# Interface replacements in a minibinder against a PIN family protein

Target sequence: MRVVLDTNVIVSGLFWSKIPGKVLGKCQKEYTLCFTKETFLELRKTLSYPKFTPYIQKLTFTLEEFLVRLVEKALVISKPSQRISVVKEHPSDNKFLACAITGQASFIISGDKHLLKLKEFQGIPIVSPREFLKIIGK

Starting minibinder sequence: QIFDKEELEFQKKLKRIFVSLFRKAIASGGSNSSPLFDEIMEMYFDKLEANDKIYEKKSKKKR

Structure prediction before any mutation:
Amino acid sequence: MRVVLDTNVIVSGLFWSKIPGKVLGKCQKEYTLCFTKETFLELRKTLSYPKFTPYIQKLTFTLEEFLVRLVEKALVISKPSQRISVVKEHPSDNKFLACAITGQASFIISGDKHLLKLKEFQGIPIVSPREFLKIIGK
Amino acid sequence: QIFDKEELEFQKKLKRIFVSLFRKAIASGGSNSSPLFDEIMEMYFDKLEANDKIYEKKSKKKR
Repeated sequence: MRVVLDTNVIVSGLFWSKIPGKVLGKCQKEYTLCFTKETFLELRKTLSYPKFTPYIQKLTFTLEEFLVRLVEKALVISKPSQRISVVKEHPSDNKFLACAITGQASFIISGDKHLLKLKEFQGIPIVSPREFLKIIGK
Repeated sequence: QIFDKEELEFQKKLKRIFVSLFRKAIASGGSNSSPLFDEIMEMYFDKLEANDKIYEKKSKKKR
């Protein structure tokens, strides 16, 4: 099963153990994450923001080690097969829809209200981290 | 499937090589590992893009 996590789900899952941490851990262990160049570079850039430095310093591994572990088990796509412009209020969210279509993902997991209000895109359900855990039986 | 079997085997081979390179960059340590990591990452995506163009041509022939 292939899944797309938005950037904030990954970031929250890396630093916090509650619901986002459970989702990230489950996905890394049992599922295939999908990335495009654009979504992976966004993750790399976001984790480099100074506000996350204190959290990164508490990890037992480096940011680069984490990124390698994600890539090793992921489906990595150089670019999406389609240009997506559905989310107008937050255009940067369209990259996750494009990633999911190109990767033929089973789920898009996001806490972003702009994505969540779509409920689905081209047959791919868009769910919160909490909803995802409920669907897979925690 | 997103990719055919031959394409999937190429992607696995490429990823194995680049994961090894990523780990060597990390193991070299210090302040220089992050710029090297980013350079390897760009090379990885460049190779993936080049391969996608090859399989795009094959896909057009299958019509």

The target is a putative toxin-antitoxin system toxin component of the PIN family, from Candidatus Nealsonbacteria. The site spans two helical stretches, one bearing K37, F40, L41 and R44 and the other E64, E65, L67, V68, V71 and E72. It continues along the L75–I77 strand to loops containing S78, K79 and Q104.

The 63-residue binder meets this surface with two helices. The first presents K15, V19, F22, R23 and I26, and the second presents S34, F37, D38, M41, E42, Y44, F45, L48 and D52.

Nothing here is measured in a laboratory: all structures and outcomes are computed. Each variant is built on, and compared with, the current lead, which is initially the starting design.

## I26Y and F37N

The predicted verdict on I26Y with F37N is a large loss. In the current lead, binder I26 rests against target E64 and E65, while binder F37 covers target E64, L67 and V68. The variant cannot be placed reliably on the target. Exchanging a phenyl ring for a small polar amide plausibly strips cover from a nonpolar patch, although the bulkier tyrosine may contribute.

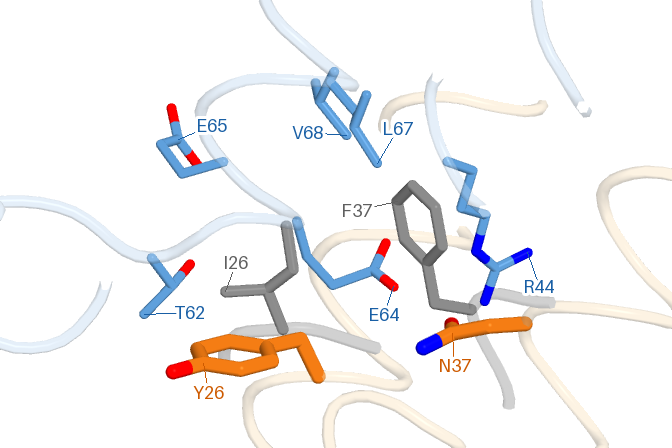
I26Y and F37N near target E64, E65, L67 and V68, with old side chains in gray, new ones in orange and target residues in blue. Only one of the repeated predictions is pictured each time, with dashes for its possible hydrogen bonds; the text counts only contacts that most of the models share.

## F22Y and F45V

F22Y and F45V together are predicted to weaken binding greatly. Binder F22 lies against target V68, and binder F45 spans target K37, F40 and V76. No dependable binding mode emerges for the variant. Valine is probably too short to bridge those three residues, and tyrosine may bring a hydroxyl into nonpolar surroundings.

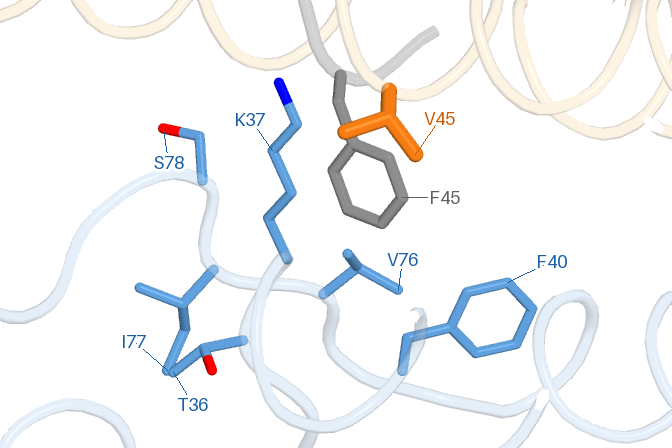
F45V near target K37, F40 and V76.

## M41F and L48R

There is reason to expect that M41F with L48R makes binding much weaker. Binder M41 touches target F40 and L41; phenylalanine keeps F40 but trades L41 for R44 and V71. At binder position 48, nonpolar contact with target V76 gives way to a hydrogen bond to its backbone.

Binder N32 gains hydrogen bonds to target R44, while binder S34 loses its own, and binder K15 loses its bond to the target V71 backbone. This rearrangement suggests that the larger side chains disturb the fit.

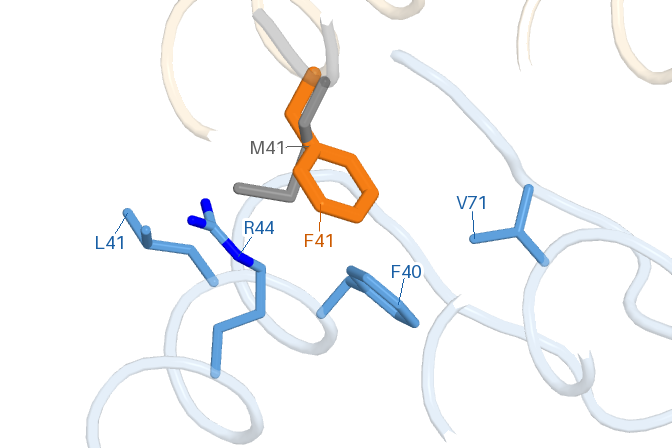
M41F near target F40, L41, R44 and V71.

## F37M and M41I

The pair F37M and M41I is computed to be unfavorable for binding. Methionine at binder position 37 retains target E64 but leaves L67 and V68. Isoleucine at position 41 touches target F40 and R44 but no longer L41. Both replacements are hydrophobic, so side-chain shape appears to matter as well as nonpolar character.

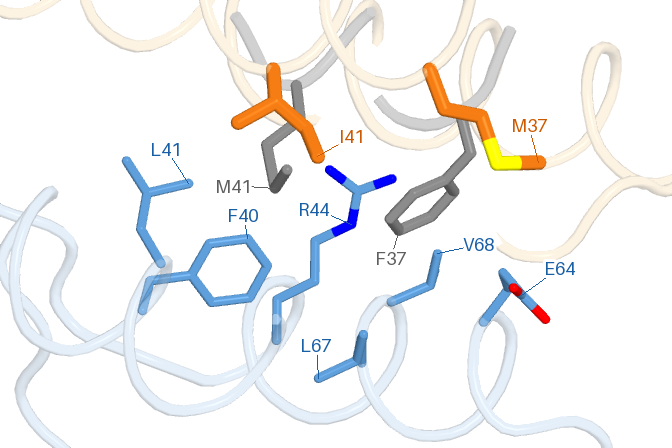
F37M and M41I near target F40, L41, R44, E64, L67 and V68.

## I26L and F37I

The variant carrying I26L and F37I underperforms the current lead in predicted binding. Leucine preserves the contacts of binder position 26 with target E64 and E65 and adds V68. Isoleucine at position 37 reaches only target E64, and binder M41 slips away from target L41. Lost coverage at position 37 is the likelier cause, though the two replacements are not separated.

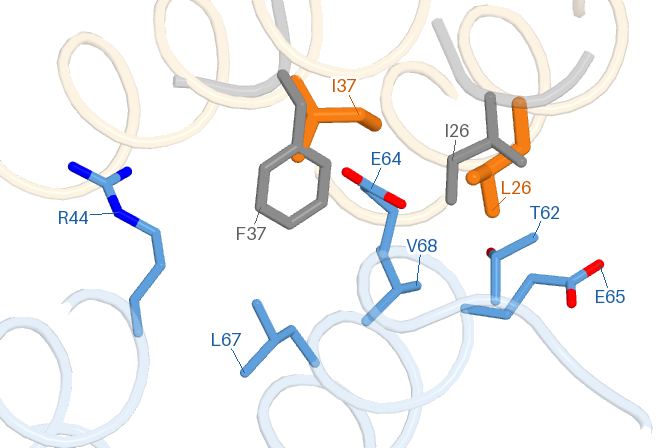
I26L and F37I near target E64, E65, L67 and V68.

## K15R and M41Y

For K15R with M41Y, the computed result is a large loss. Binder K15 donates hydrogen bonds to the backbone of target V71 and A74, at the end of a helix, where free carbonyls suit a positive group. Arginine keeps the charge but bonds to E72 and A74 instead.

Tyrosine at binder position 41 exchanges target L41 for R44, and binder S34 loses its hydrogen bonds to target R44 and E64. A rigid ring may fit here less well than flexible methionine.

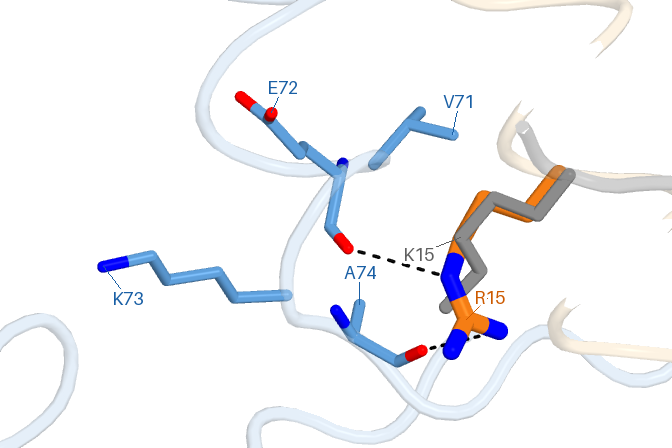
K15R near target V71, E72 and A74.

## I26N and E49L

I26N and E49L together are predicted to weaken binding. Asparagine at binder position 26 only grazes target T62 and E65, where isoleucine sits against E64 and E65. Leucine at position 49 turns a marginal approach to target S78 into contact with S78 and K79. That addition apparently fails to offset the looser fit at position 26 and the lost hydrogen bond from binder S34 to target R44.

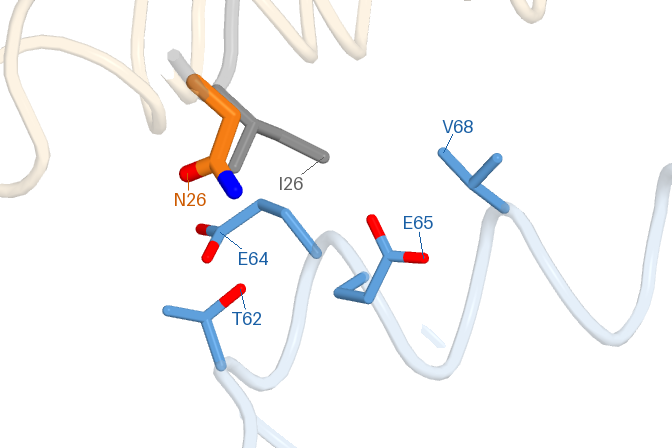
I26N near target T62, E64 and E65.

## K15R and F37G

K15R with F37G can be expected to make binding far weaker. The model finds no convincing arrangement of the complex, so no new contacts can be assigned. Glycine removes the whole side chain that covers target L67 and V68, and it also tends to destabilize helices. K15R still yields a defined complex when paired with M41Y, which points toward glycine as the more disruptive change.

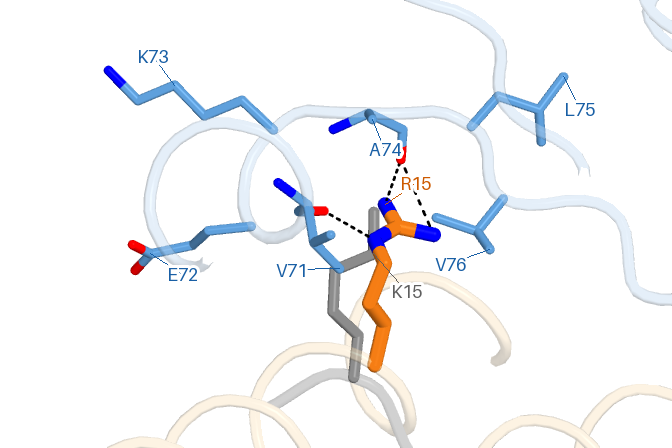
K15R near target V71, E72, A74 and V76.

## S34K and F45Q

The combination of S34K and F45Q is predicted to be highly unfavorable for binding. Binder S34 forms hydrogen bonds to target R44 and E64, and lysine would put a long, positive side chain beside that arginine. Glutamine at binder position 45 would offer a polar amide to target F40 and V76. Either mismatch could explain why the variant's position on the target is uncertain.

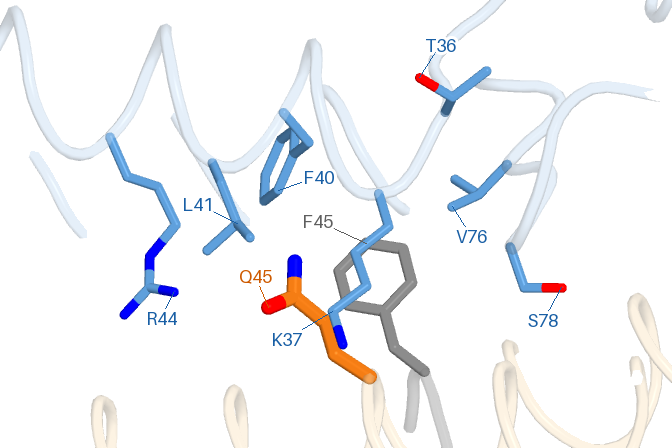
F45Q near target K37, F40 and V76.

## L8E and K47V

The variant with L8E and K47V outperforms the current lead in predicted binding. Neither position, on the first and second binder helix respectively, contacts the target consistently before or after replacement, so the contacts do not explain the gain. An effect on the binder's own fold or net charge is possible. This variant becomes the current lead, and both replacements are carried forward.

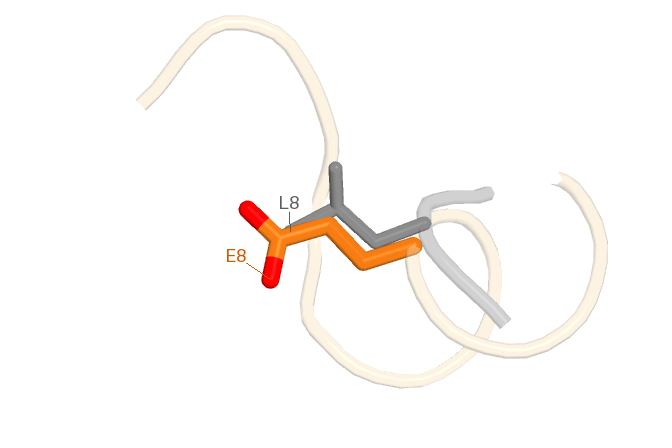
L8E, with no target residue close enough to be drawn.

## I2Y and E49S

The predicted verdict on I2Y with E49S is neutral. Binder I2, in the N-terminal loop, touches target L75 and G103. Tyrosine keeps both, adds T102 and Q104, and forms a hydrogen bond to the T102 backbone. Serine at binder position 49 remains at the fringe of target S78, like the glutamate before it. Extra contact at this edge brings no evident net benefit, and neither replacement is kept.

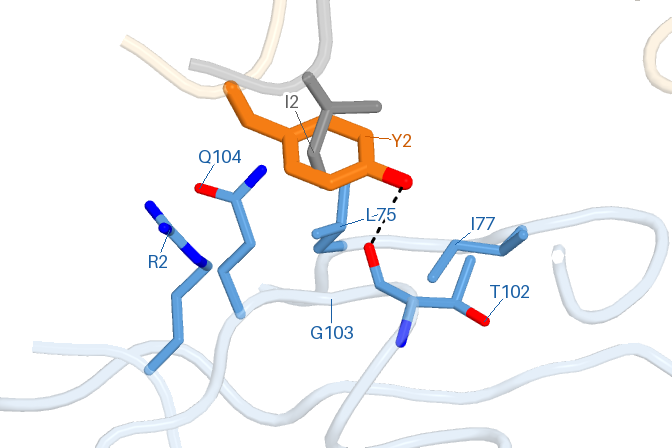
I2Y near target L75, T102, G103 and Q104.

## D38F and L48H

D38F and L48H together greatly weaken predicted binding. Binder D38 forms a salt bridge with target R44; phenylalanine lies against R44 and L67 but cannot balance the charge. Histidine at binder position 48 keeps contact with target V76 and adds a hydrogen bond to its backbone, while binder I2 loses its contacts. The missing salt bridge is a plausible cause, although both variants with a polar residue at position 48 fare poorly.

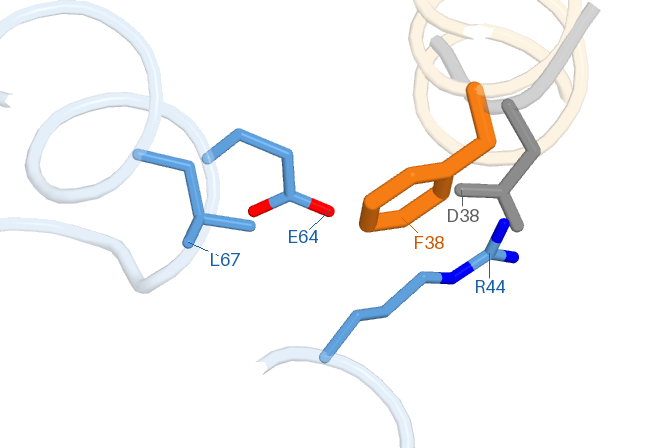
D38F near target R44, E64 and L67.

## K15M and F37L

There is reason to expect much weaker binding from K15M with F37L. Methionine at binder position 15 touches target V71 and V76 but cannot reproduce the hydrogen bonds of lysine. Leucine at position 37 retains target E64 and L67 but misses V68. All five variants that replace binder F37 rank lower, suggesting a preference for its broad ring, though each carries a second change.

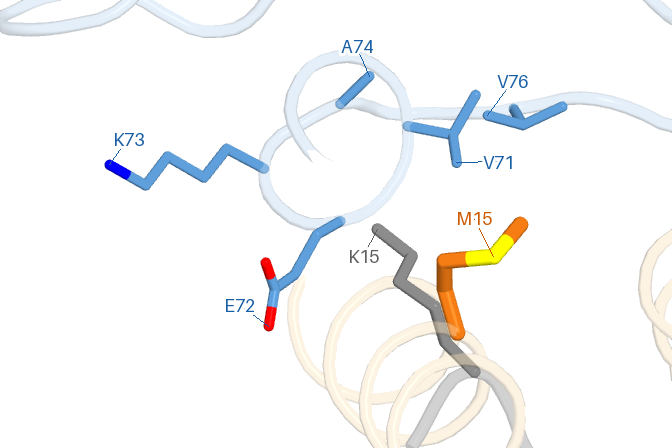
K15M near target V71, E72, A74 and V76.

## M41Q and F45Y

The pair M41Q and F45Y is computed to be strongly unfavorable for binding. Glutamine at binder position 41 forms a hydrogen bond to target R44 but, like the other three replacements there, gives up target L41. Tyrosine at position 45 keeps target K37 and V76 but exchanges F40 for T36. New polar contacts, including a salt bridge from binder R23 to target E65, seem a poor substitute for the lost nonpolar fit.

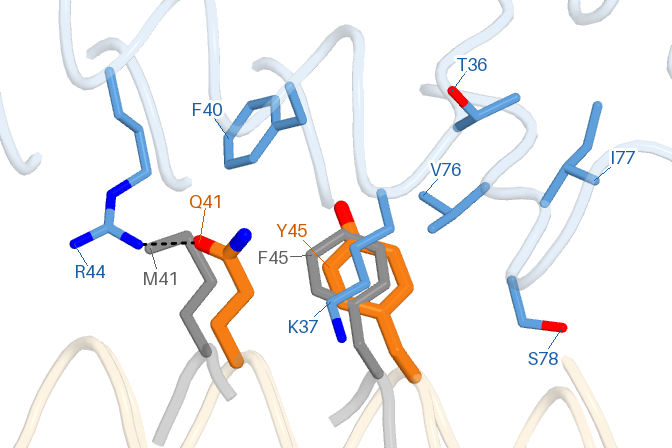
M41Q and F45Y near target T36, K37, F40, R44 and V76.

## Y44R and F45E

The variant with Y44R and F45E falls far below the current lead in predicted binding. Binder Y44 and F45 both touch target V76, with F45 also reaching K37 and F40. The variant has no reliable docked structure. Two charged side chains are probably costly to bury on this largely nonpolar surface, even with target K37 nearby.

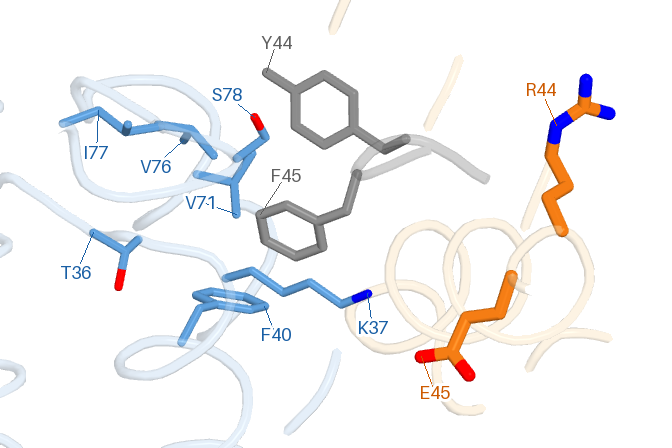
Y44R and F45E, overlaid on the earlier design's pose, near target K37, F40, V71 and V76.

## Q1L and Y44F

For Q1L with Y44F, the prediction is a large loss. Binder Q1 only brushes target Q104, whereas L1 makes a main-chain hydrogen bond with target T102, and binder I2 leaves target L75 and G103. Removing the hydroxyl at binder position 44 moves its contact from target V76 to V71. These modest shifts do not clearly account for the size of the effect.

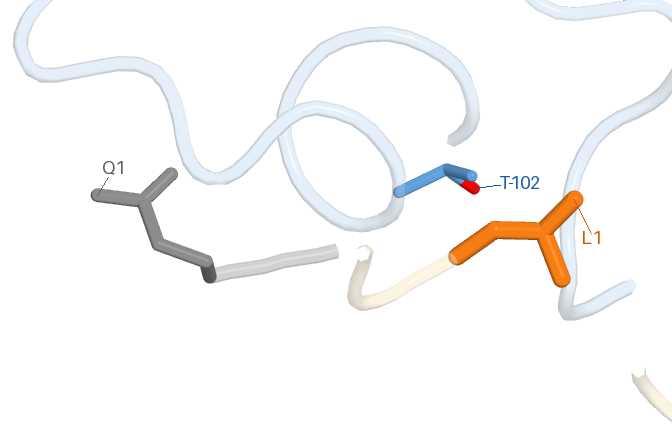
Q1L near target T102, with the old binder overlaid on the new pose.

## S33M and D52E

S33M and D52E together are predicted to improve binding. Binder S33 has no persistent target contact, while methionine reaches target E64. Binder D52 forms a hydrogen bond to target S78; glutamate, one carbon longer, lies against I77 and S78 and bonds to the backbone of S78 and K79.

Binder F45 also gains a backbone hydrogen bond to target S78, and binder E49 now touches target K79, although binder I2 leaves target L75. Longer reach at both ends of the second helix may explain the gain, but neither replacement is tested alone. Both are retained.

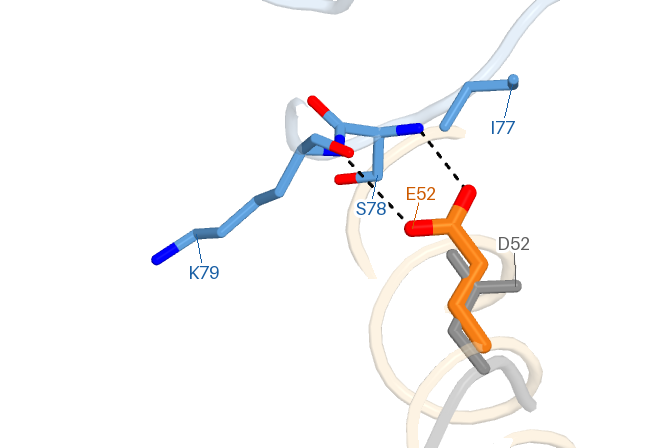
D52E near target I77, S78 and K79.

## Final design

The best design carries L8E, S33M, K47V and D52E. It is predicted to bind better than the starting design, and its interface is modelled with confidence.

Final sequence: QIFDKEEEEFQKKLKRIFVSLFRKAIASGGSNMSPLFDEIMEMYFDVLEANEKIYEKKSKKKR

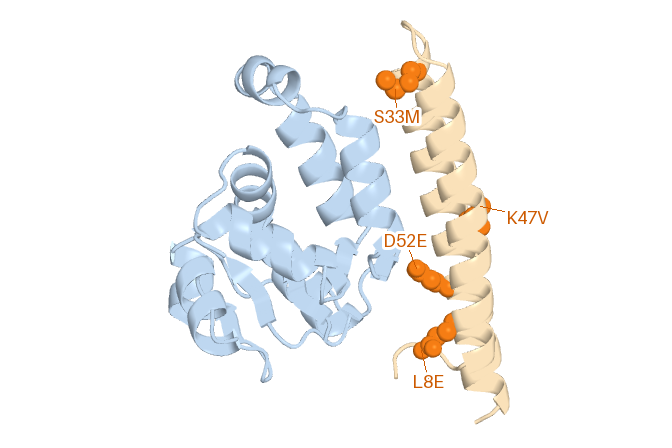
The final complex, with the target in pale blue, the binder in pale orange and side chains that differ from the start as orange spheres.

## What the target wants from a binder

Every variant changes two positions, so individual preferences are inferences. The predictions favor a nonpolar center on the binder's second helix: phenylalanine at 37 over target L67 and V68, methionine at 41 against target F40 and L41, and phenylalanine at 45 across target K37, F40 and V76. Binder F22, I26 and L48 extend this surface, and keeping Y44 is prudent despite its variable contacts.

Around that center, the predictions favor matched polar groups. Binder K15 serves the backbone of target V71 and A74, binder R23 pairs with target E72, and binder S34 and D38 engage target R44. At the edges, they favor methionine at 33 together with glutamate at 52, beside target E64 and S78–K79 respectively. E8 with V47 is also favored, without direct contact.

The changes to avoid, on these predictions, are smaller or polar residues at binder positions 37 and 45, rings or branching at 41, polar residues at 48, and loss of the charges at 15 and 38. Added contacts offer little when they displace the existing fit.